# Nanobody substitutions at the interface with a Halorubrum Cdc6-like protein

The target is the cell division control protein 6-like protein from Halorubrum.

Target sequence: MIDDHIERLRTLVQRGRLQNKIRDQTEHAQYILEAIATLAKEGELPARSKEIQTVYETVADAHGASPLTTLKSVQDRLSDLHMLGFLIRHEQNQGRSGGQYYEYELDLDPNIVVQTRKKIAEQTR

Starting nanobody, numbered sequentially along the chain: QLQLVESGGGLVQAGGSMRLSCAASRNVFLLEMGWHRQAPGKQRELVAKIVLSIIVYADSVKGRFTISRDNTKNTVYLQMNSLKVEDTAVYYCAALEGKTDKTYWGQGTQVTVSS

All structures and binding effects described here are computed, and none has been measured.

## CDR2 against the target's Thr38, Leu39 and Val55

The first mutant, p.Leu52Tyr/p.Gly98Trp, is expected to reduce affinity relative to the starting nanobody, which remains the current lead. The binder's Leu52, in CDR2, lies against target residues Thr38, Leu39, Glu42 and Val55, while its Gly98, in CDR3, only grazes the target's Lys50 and Thr54. With both aromatic rings in place, the binder cannot be positioned reliably. Crowding is plausible, but either substitution could be responsible.

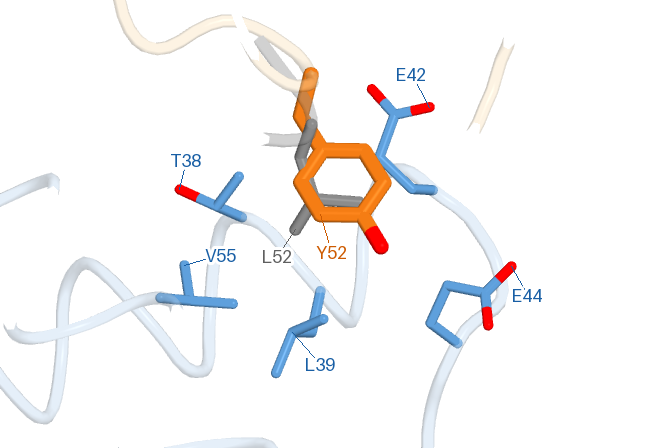
Close-up of p.Leu52Tyr, with the old side chain in gray, the new one in orange and target residues Thr38, Leu39, Glu42, Glu44 and Val55 in blue. Throughout, dashed lines are the polar contacts of just the one model drawn; the description keeps to bonds found in a majority of the models.

With p.Leu52Lys/p.Gly98Ala, predicted binding is much weaker, and no dependable bound arrangement emerges. Lysine might seem a good partner for the target's Glu42, but the leucine it replaces also covers nonpolar Leu39 and Val55. Burying a charge there is probably costly, although the alanine's share is unknown.

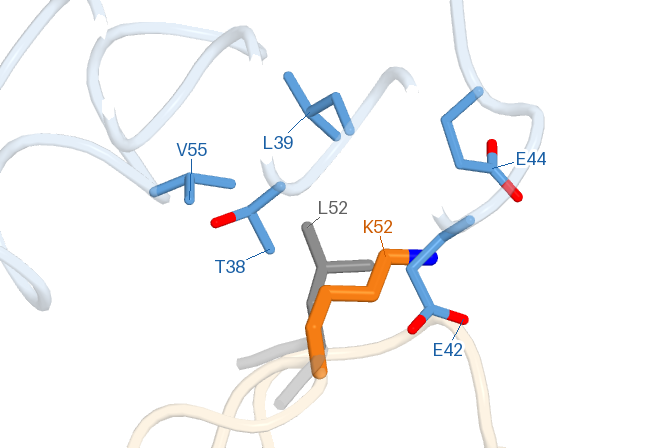
The p.Leu52Lys substitution beside target residues Thr38, Leu39, Glu42, Glu44 and Val55.

The mutant p.Leu52Trp/p.Ser53Pro comes out far behind in the prediction. In the current lead, Ser53 of CDR2 makes only marginal contact with the target's Thr38 and Glu42; the mutant's placement is too uncertain to assign contacts. Tryptophan may overfill the leucine's site, and proline may distort the loop that presents it.

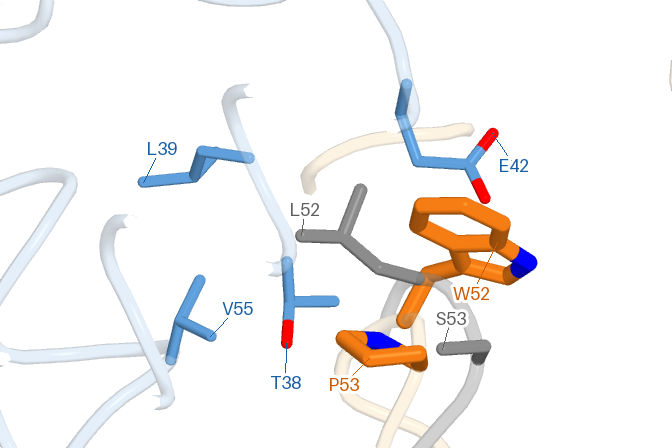
The p.Leu52Trp/p.Ser53Pro mutant laid onto the current lead's pose, with target residues Thr38, Leu39, Glu42 and Val55.

## Around the target's Glu51 and Asp61

After p.Lys99Ser in CDR3, predicted binding is essentially unchanged. The binder's Lys99 rests against the target's Glu51 and forms a salt bridge with it, whereas serine only brushes the target's Lys50. That bridge seems to add little, perhaps because water competes well for both charges. The current lead keeps its lysine.

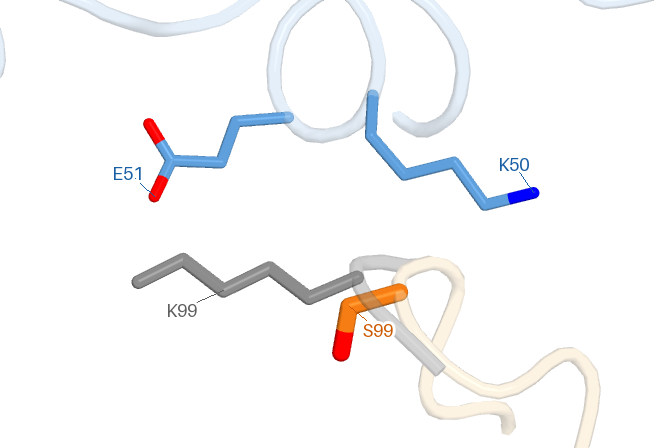
Close-up of p.Lys99Ser with target residues Lys50 and Glu51.

In CDR2, p.Lys49Tyr is predicted to impair binding severely. The binder's Lys49 contacts the target's Asp61 and pairs with its charge; with tyrosine, the complex has no trustworthy geometry. The lost charge, the rigid ring or both may explain this. Two lysines that each form a salt bridge can thus respond very differently to replacement.

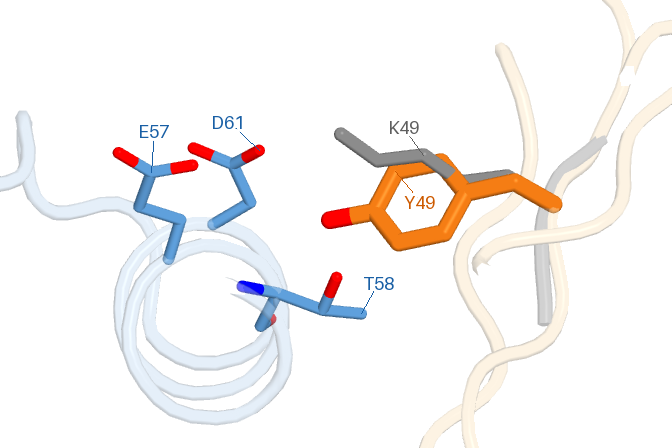
The p.Lys49Tyr mutant superimposed on the current lead's pose, with target residues Glu57, Thr58 and Asp61.

For p.Val56Ile/p.Gly98Asp, predicted binding is greatly reduced. Val56 in CDR2 originally meets the target's Asp61 and Ala62, but the mutant's contacts cannot be established. Isoleucine adds only one carbon, while aspartate brings a negative charge toward a target helix that already carries Glu51. Repulsion is one possible cause, though the two substitutions are not separated.

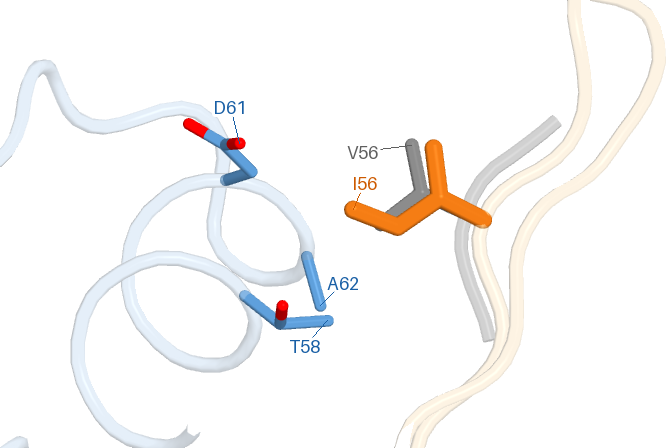
The p.Val56Ile substitution near target residues Thr58, Asp61 and Ala62.

## CDR1 and the target helix from Lys50 to Ala62

The CDR1 substitution p.Val28Ile leaves predicted binding about the same and is not adopted. Neither side chain makes a lasting contact with the target, which fits the lack of response to this conservative change.

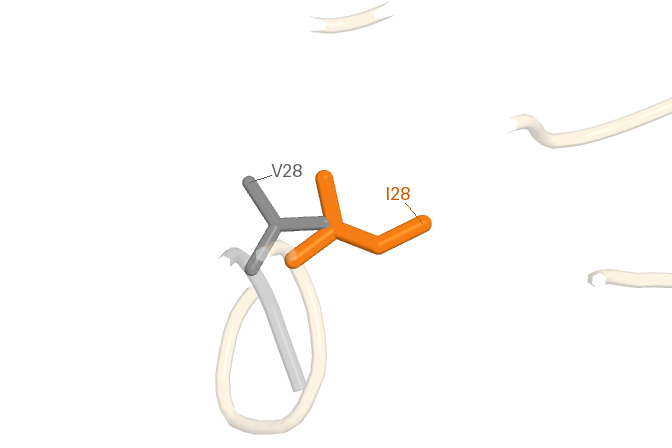
Close-up of p.Val28Ile, with no target residue near enough to be drawn.

The mutant p.Glu32Leu/p.Val56Ala is expected to enhance affinity greatly. In CDR1, Glu32 gives up a hydrogen bond to the target's Thr58, and the new leucine settles against Thr54. The binder's Ala56 still reaches the target's Asp61 and Ala62. Elsewhere, binder Lys49 gains contact with target Thr58 and binder Asp101 fits more closely against target Lys50, while binder Phe29 loses touch with target Glu44.

Leucine may avoid the cost of partly burying a carboxylate against an acidic helix, and the smaller alanine may let CDR2 sit closer. Neither can be credited alone. Both are carried forward in the new current lead.

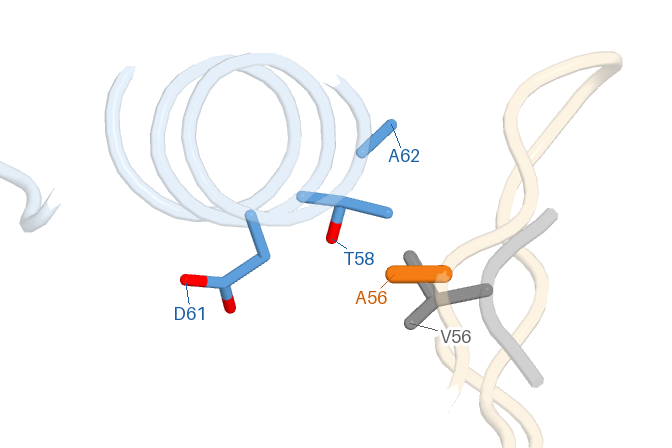
The p.Val56Ala substitution with target residues Thr58, Asp61 and Ala62.

With p.Asp101Pro in CDR3, predicted binding is weaker than for this new lead. Aspartate lies against the target's Lys50 and forms a salt bridge, whereas proline makes no persistent target contact. The penalty could come from the missing interaction or from proline's restriction of the backbone.

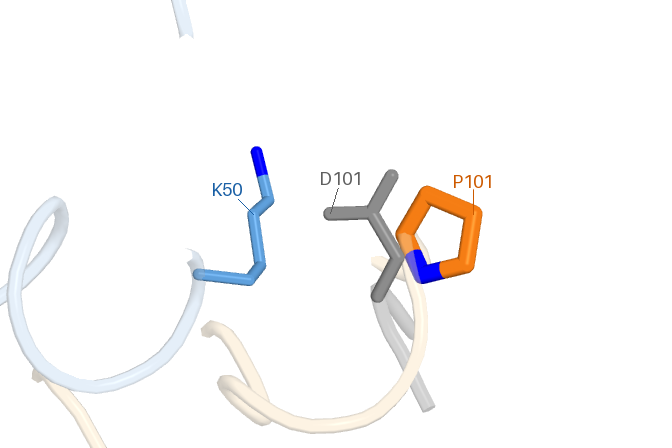
Close-up of p.Asp101Pro and the target's Lys50.

## CDR1 at the acidic edge and CDR2 across the helices

The pair p.Leu30Arg/p.Ile54Phe comes out behind in the prediction. In CDR1, Arg30 keeps leucine's contact with the target's Glu44 and adds a salt bridge. In CDR2, Phe54 retains isoleucine's target partners Thr38, Thr58 and Val59 and also reaches Glu34 and Val55. These added contacts do not explain the result, though the larger ring might fit only with some strain.

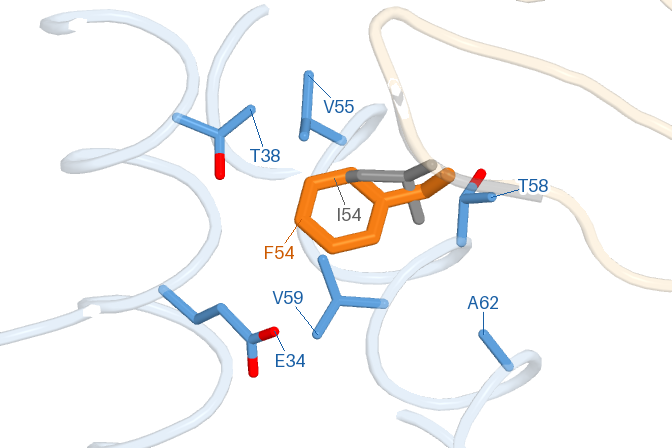
The p.Ile54Phe substitution among target residues Glu34, Thr38, Val55, Thr58, Val59 and Ala62.

Predicted binding for p.Ile54Val is about level with the current lead. The shorter valine lets go of the target's Thr38 but stays against Thr58 and Val59, suggesting that a compact, branched side chain is enough here. Isoleucine stays in the lead.

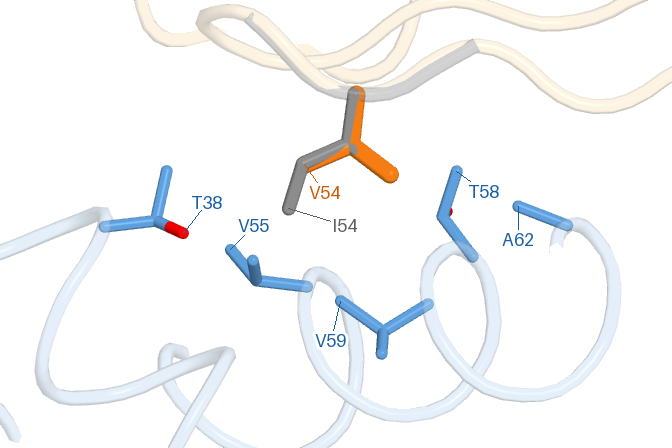
Close-up of p.Ile54Val with target residues Thr38, Val55, Thr58, Val59 and Ala62.

In CDR1, p.Phe29His is expected to have little effect on affinity. Phenylalanine leans on the target's Glu42, and histidine forms a hydrogen bond to it instead. One interaction appears to substitute for the other, and the lead retains Phe29.

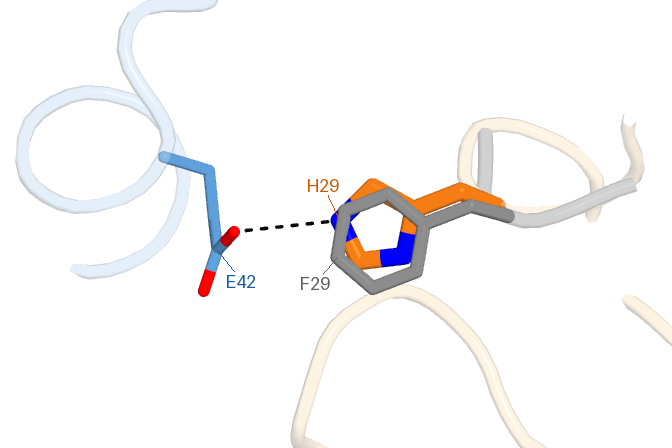
The p.Phe29His substitution next to the target's Glu42.

The combination p.Phe29Asn/p.Ile54Met is predicted to impair binding substantially. The binder's Asn29 hardly reaches the target's Glu42, on which phenylalanine rests, and Met54 keeps target Thr58 and Val59 but loses Thr38. Valine loses that same contact without penalty, so it is an unlikely explanation. Methionine's flexible, unbranched shape, the missing ring at position 29 or their combination may matter more.

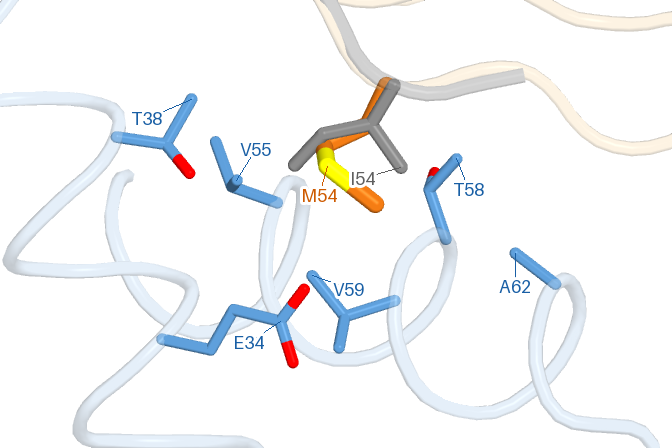
Close-up of p.Ile54Met with target residues Glu34, Thr38, Val55, Thr58, Val59 and Ala62.

With p.Leu30Lys/p.Ala56Phe, predicted binding is roughly unchanged, and neither substitution is kept. The binder's Lys30 adds a salt bridge to the existing contact with target Glu44, while Phe56 holds target Asp61 but loses Ala62. The effects may be small or may cancel. As with arginine, a new charge pair at Glu44 comes with no overall gain.

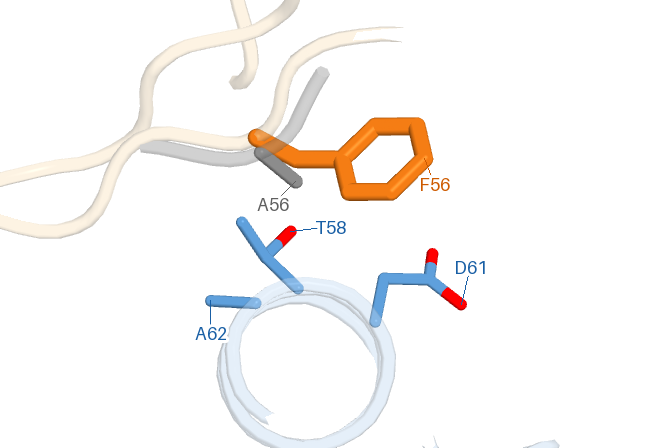
The p.Ala56Phe substitution beside target residues Thr58, Asp61 and Ala62.

## The helix face around the target's Thr54 and Val55

In CDR3, p.Gly98Pro is predicted to improve binding. Glycine in the current lead only skims the target's Lys50, whereas proline sits against Glu51 and Thr54. Its compact ring supplies contact surface and may also hold the loop in a suitable shape. The earlier tryptophan, alanine and aspartate each came with a CDR2 substitution, so those mutants did not show that glycine was needed. Pro98 joins the current lead.

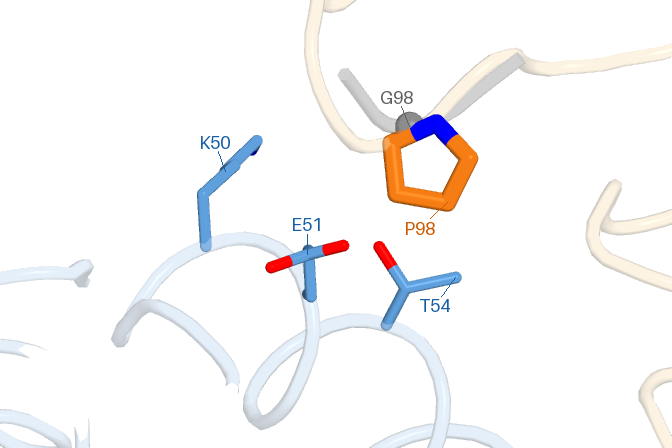
Close-up of p.Gly98Pro with target residues Lys50, Glu51 and Thr54.

For p.Val51Phe/p.Ala56Arg, predicted binding is far weaker. In the lead's CDR2, Val51 nestles against the target's Val55 and Thr58, and Ala56 against Asp61 and Ala62. The mutant has no reliable placement, so there is no evidence that arginine pairs with Asp61. Phenylalanine may be too large for the valine's site, but arginine could also contribute.

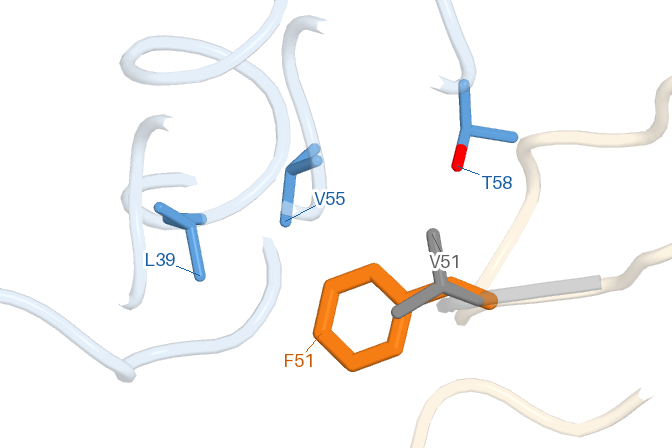
The p.Val51Phe substitution, with the mutant laid onto the current lead's pose, near target residues Leu39, Val55 and Thr58.

## The CDR1 and CDR3 margins

On its own, p.Leu30Ser comes out about even in the prediction and is not adopted at this step. Leucine's contact with the target's Glu44 dwindles to a light touch with serine, which suggests that it contributes little.

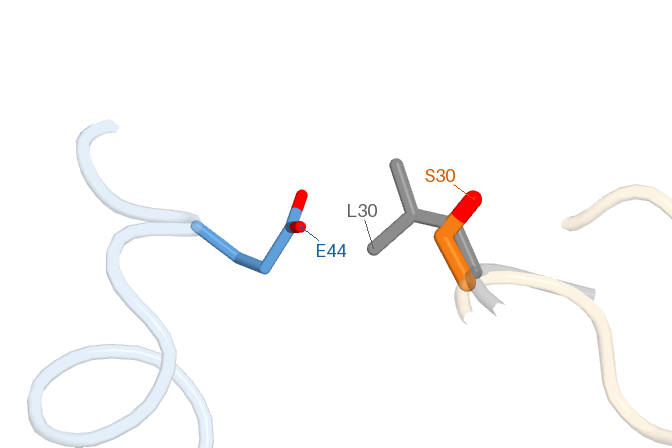
Close-up of p.Leu30Ser and the target's Glu44.

The mutant p.Leu30Ser/p.Leu96Tyr comes out ahead in the prediction. Ser30 again only grazes the target's Glu44, while Tyr96 in CDR3 lies against target Thr54, which leucine scarcely reaches. The target's Lys50 gains contact with binder Pro98 and loses both its contact and its salt bridge with binder Asp101. Since the serine alone is neutral, tyrosine is the likely source of the gain, perhaps by reseating CDR3 on the helix. Both substitutions enter the current lead.

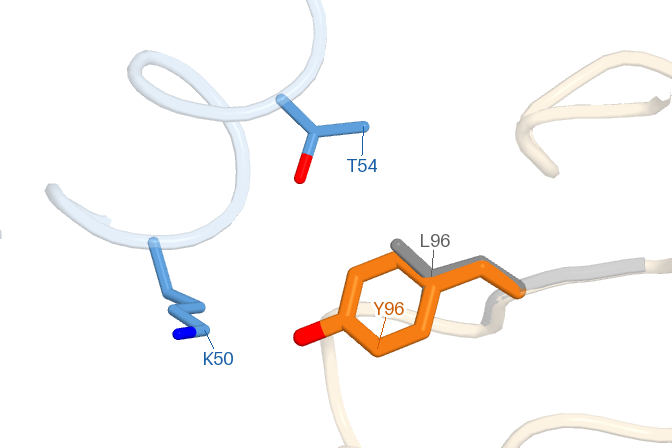
The p.Leu96Tyr substitution with target residues Lys50 and Thr54.

After p.Phe29Lys/p.Tyr96Asn, predicted binding is about the same, so the lead stands. The binder's Lys29 trades phenylalanine's contact with target Glu42 for faint contacts with Glu42 and Glu44, and Asn96 largely withdraws from target Thr54. Meanwhile, the target's Lys50 leaves Pro98 and regains its contact and salt bridge with Asp101. This may compensate, suggesting that CDR3 has more than one workable arrangement.

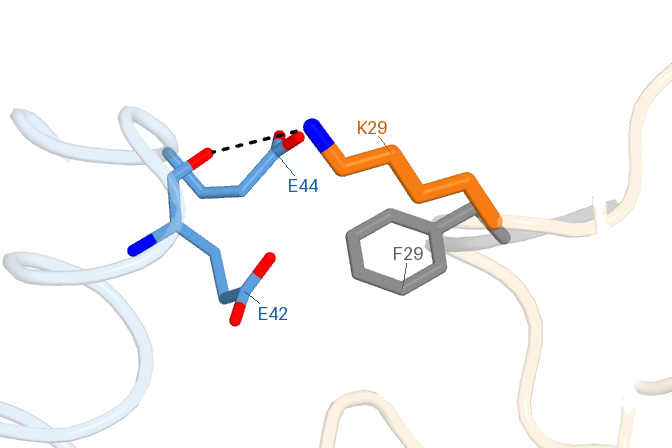
Close-up of p.Phe29Lys with target residues Glu42 and Glu44.

## The whole interface

The best design overall is p.Leu30Ser/p.Glu32Leu/p.Val56Ala/p.Leu96Tyr/p.Gly98Pro. Its predicted binding is much stronger than that of the starting nanobody, and its interface is modelled with confidence.

Final sequence: QLQLVESGGGLVQAGGSMRLSCAASRNVFSLLMGWHRQAPGKQRELVAKIVLSIIAYADSVKGRFTISRDNTKNTVYLQMNSLKVEDTAVYYCAAYEPKTDKTYWGQGTQVTVSS

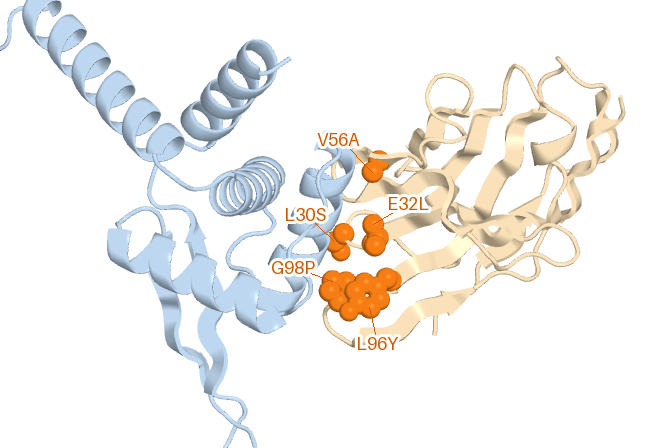
The final complex, with the target in pale blue, the binder in pale orange and side chains that differ from the start as orange spheres.

The predictions favor a CDR2 core of compact aliphatic side chains: Val51 on the target's Val55 and Thr58, Leu52 on its Thr38, Leu39, Glu42 and Val55, and isoleucine or valine at position 54 on its Thr58 and Val59. Beside this core, they favor keeping Lys49 paired with the target's Asp61.

Around the target's Thr54, they favor uncharged side chains that make close contact, namely the binder's Leu32, Tyr96 and Pro98. The evidence is clearest for Pro98. Leu32 is supported only together with Ala56, and Tyr96 can give way to asparagine when Lys29 accompanies it. Binder position 101 does better with aspartate than with proline, while positions 28, 30 and 99 tolerate the single substitutions tried, and position 29 accepts histidine.

The predictions argue against tyrosine at binder position 49. They also disfavor mutants with aromatic rings at 51, 52 or 54, lysine at 52, methionine at 54 or aspartate at 98, although each of these appears only alongside another substitution. Extra positive charges near the target's Glu42 and Glu44 bring no evident benefit. Overall, the predictions favor preserving the CDR2 core and its Lys49 salt bridge while improving the fit along the neighboring stretch of helix.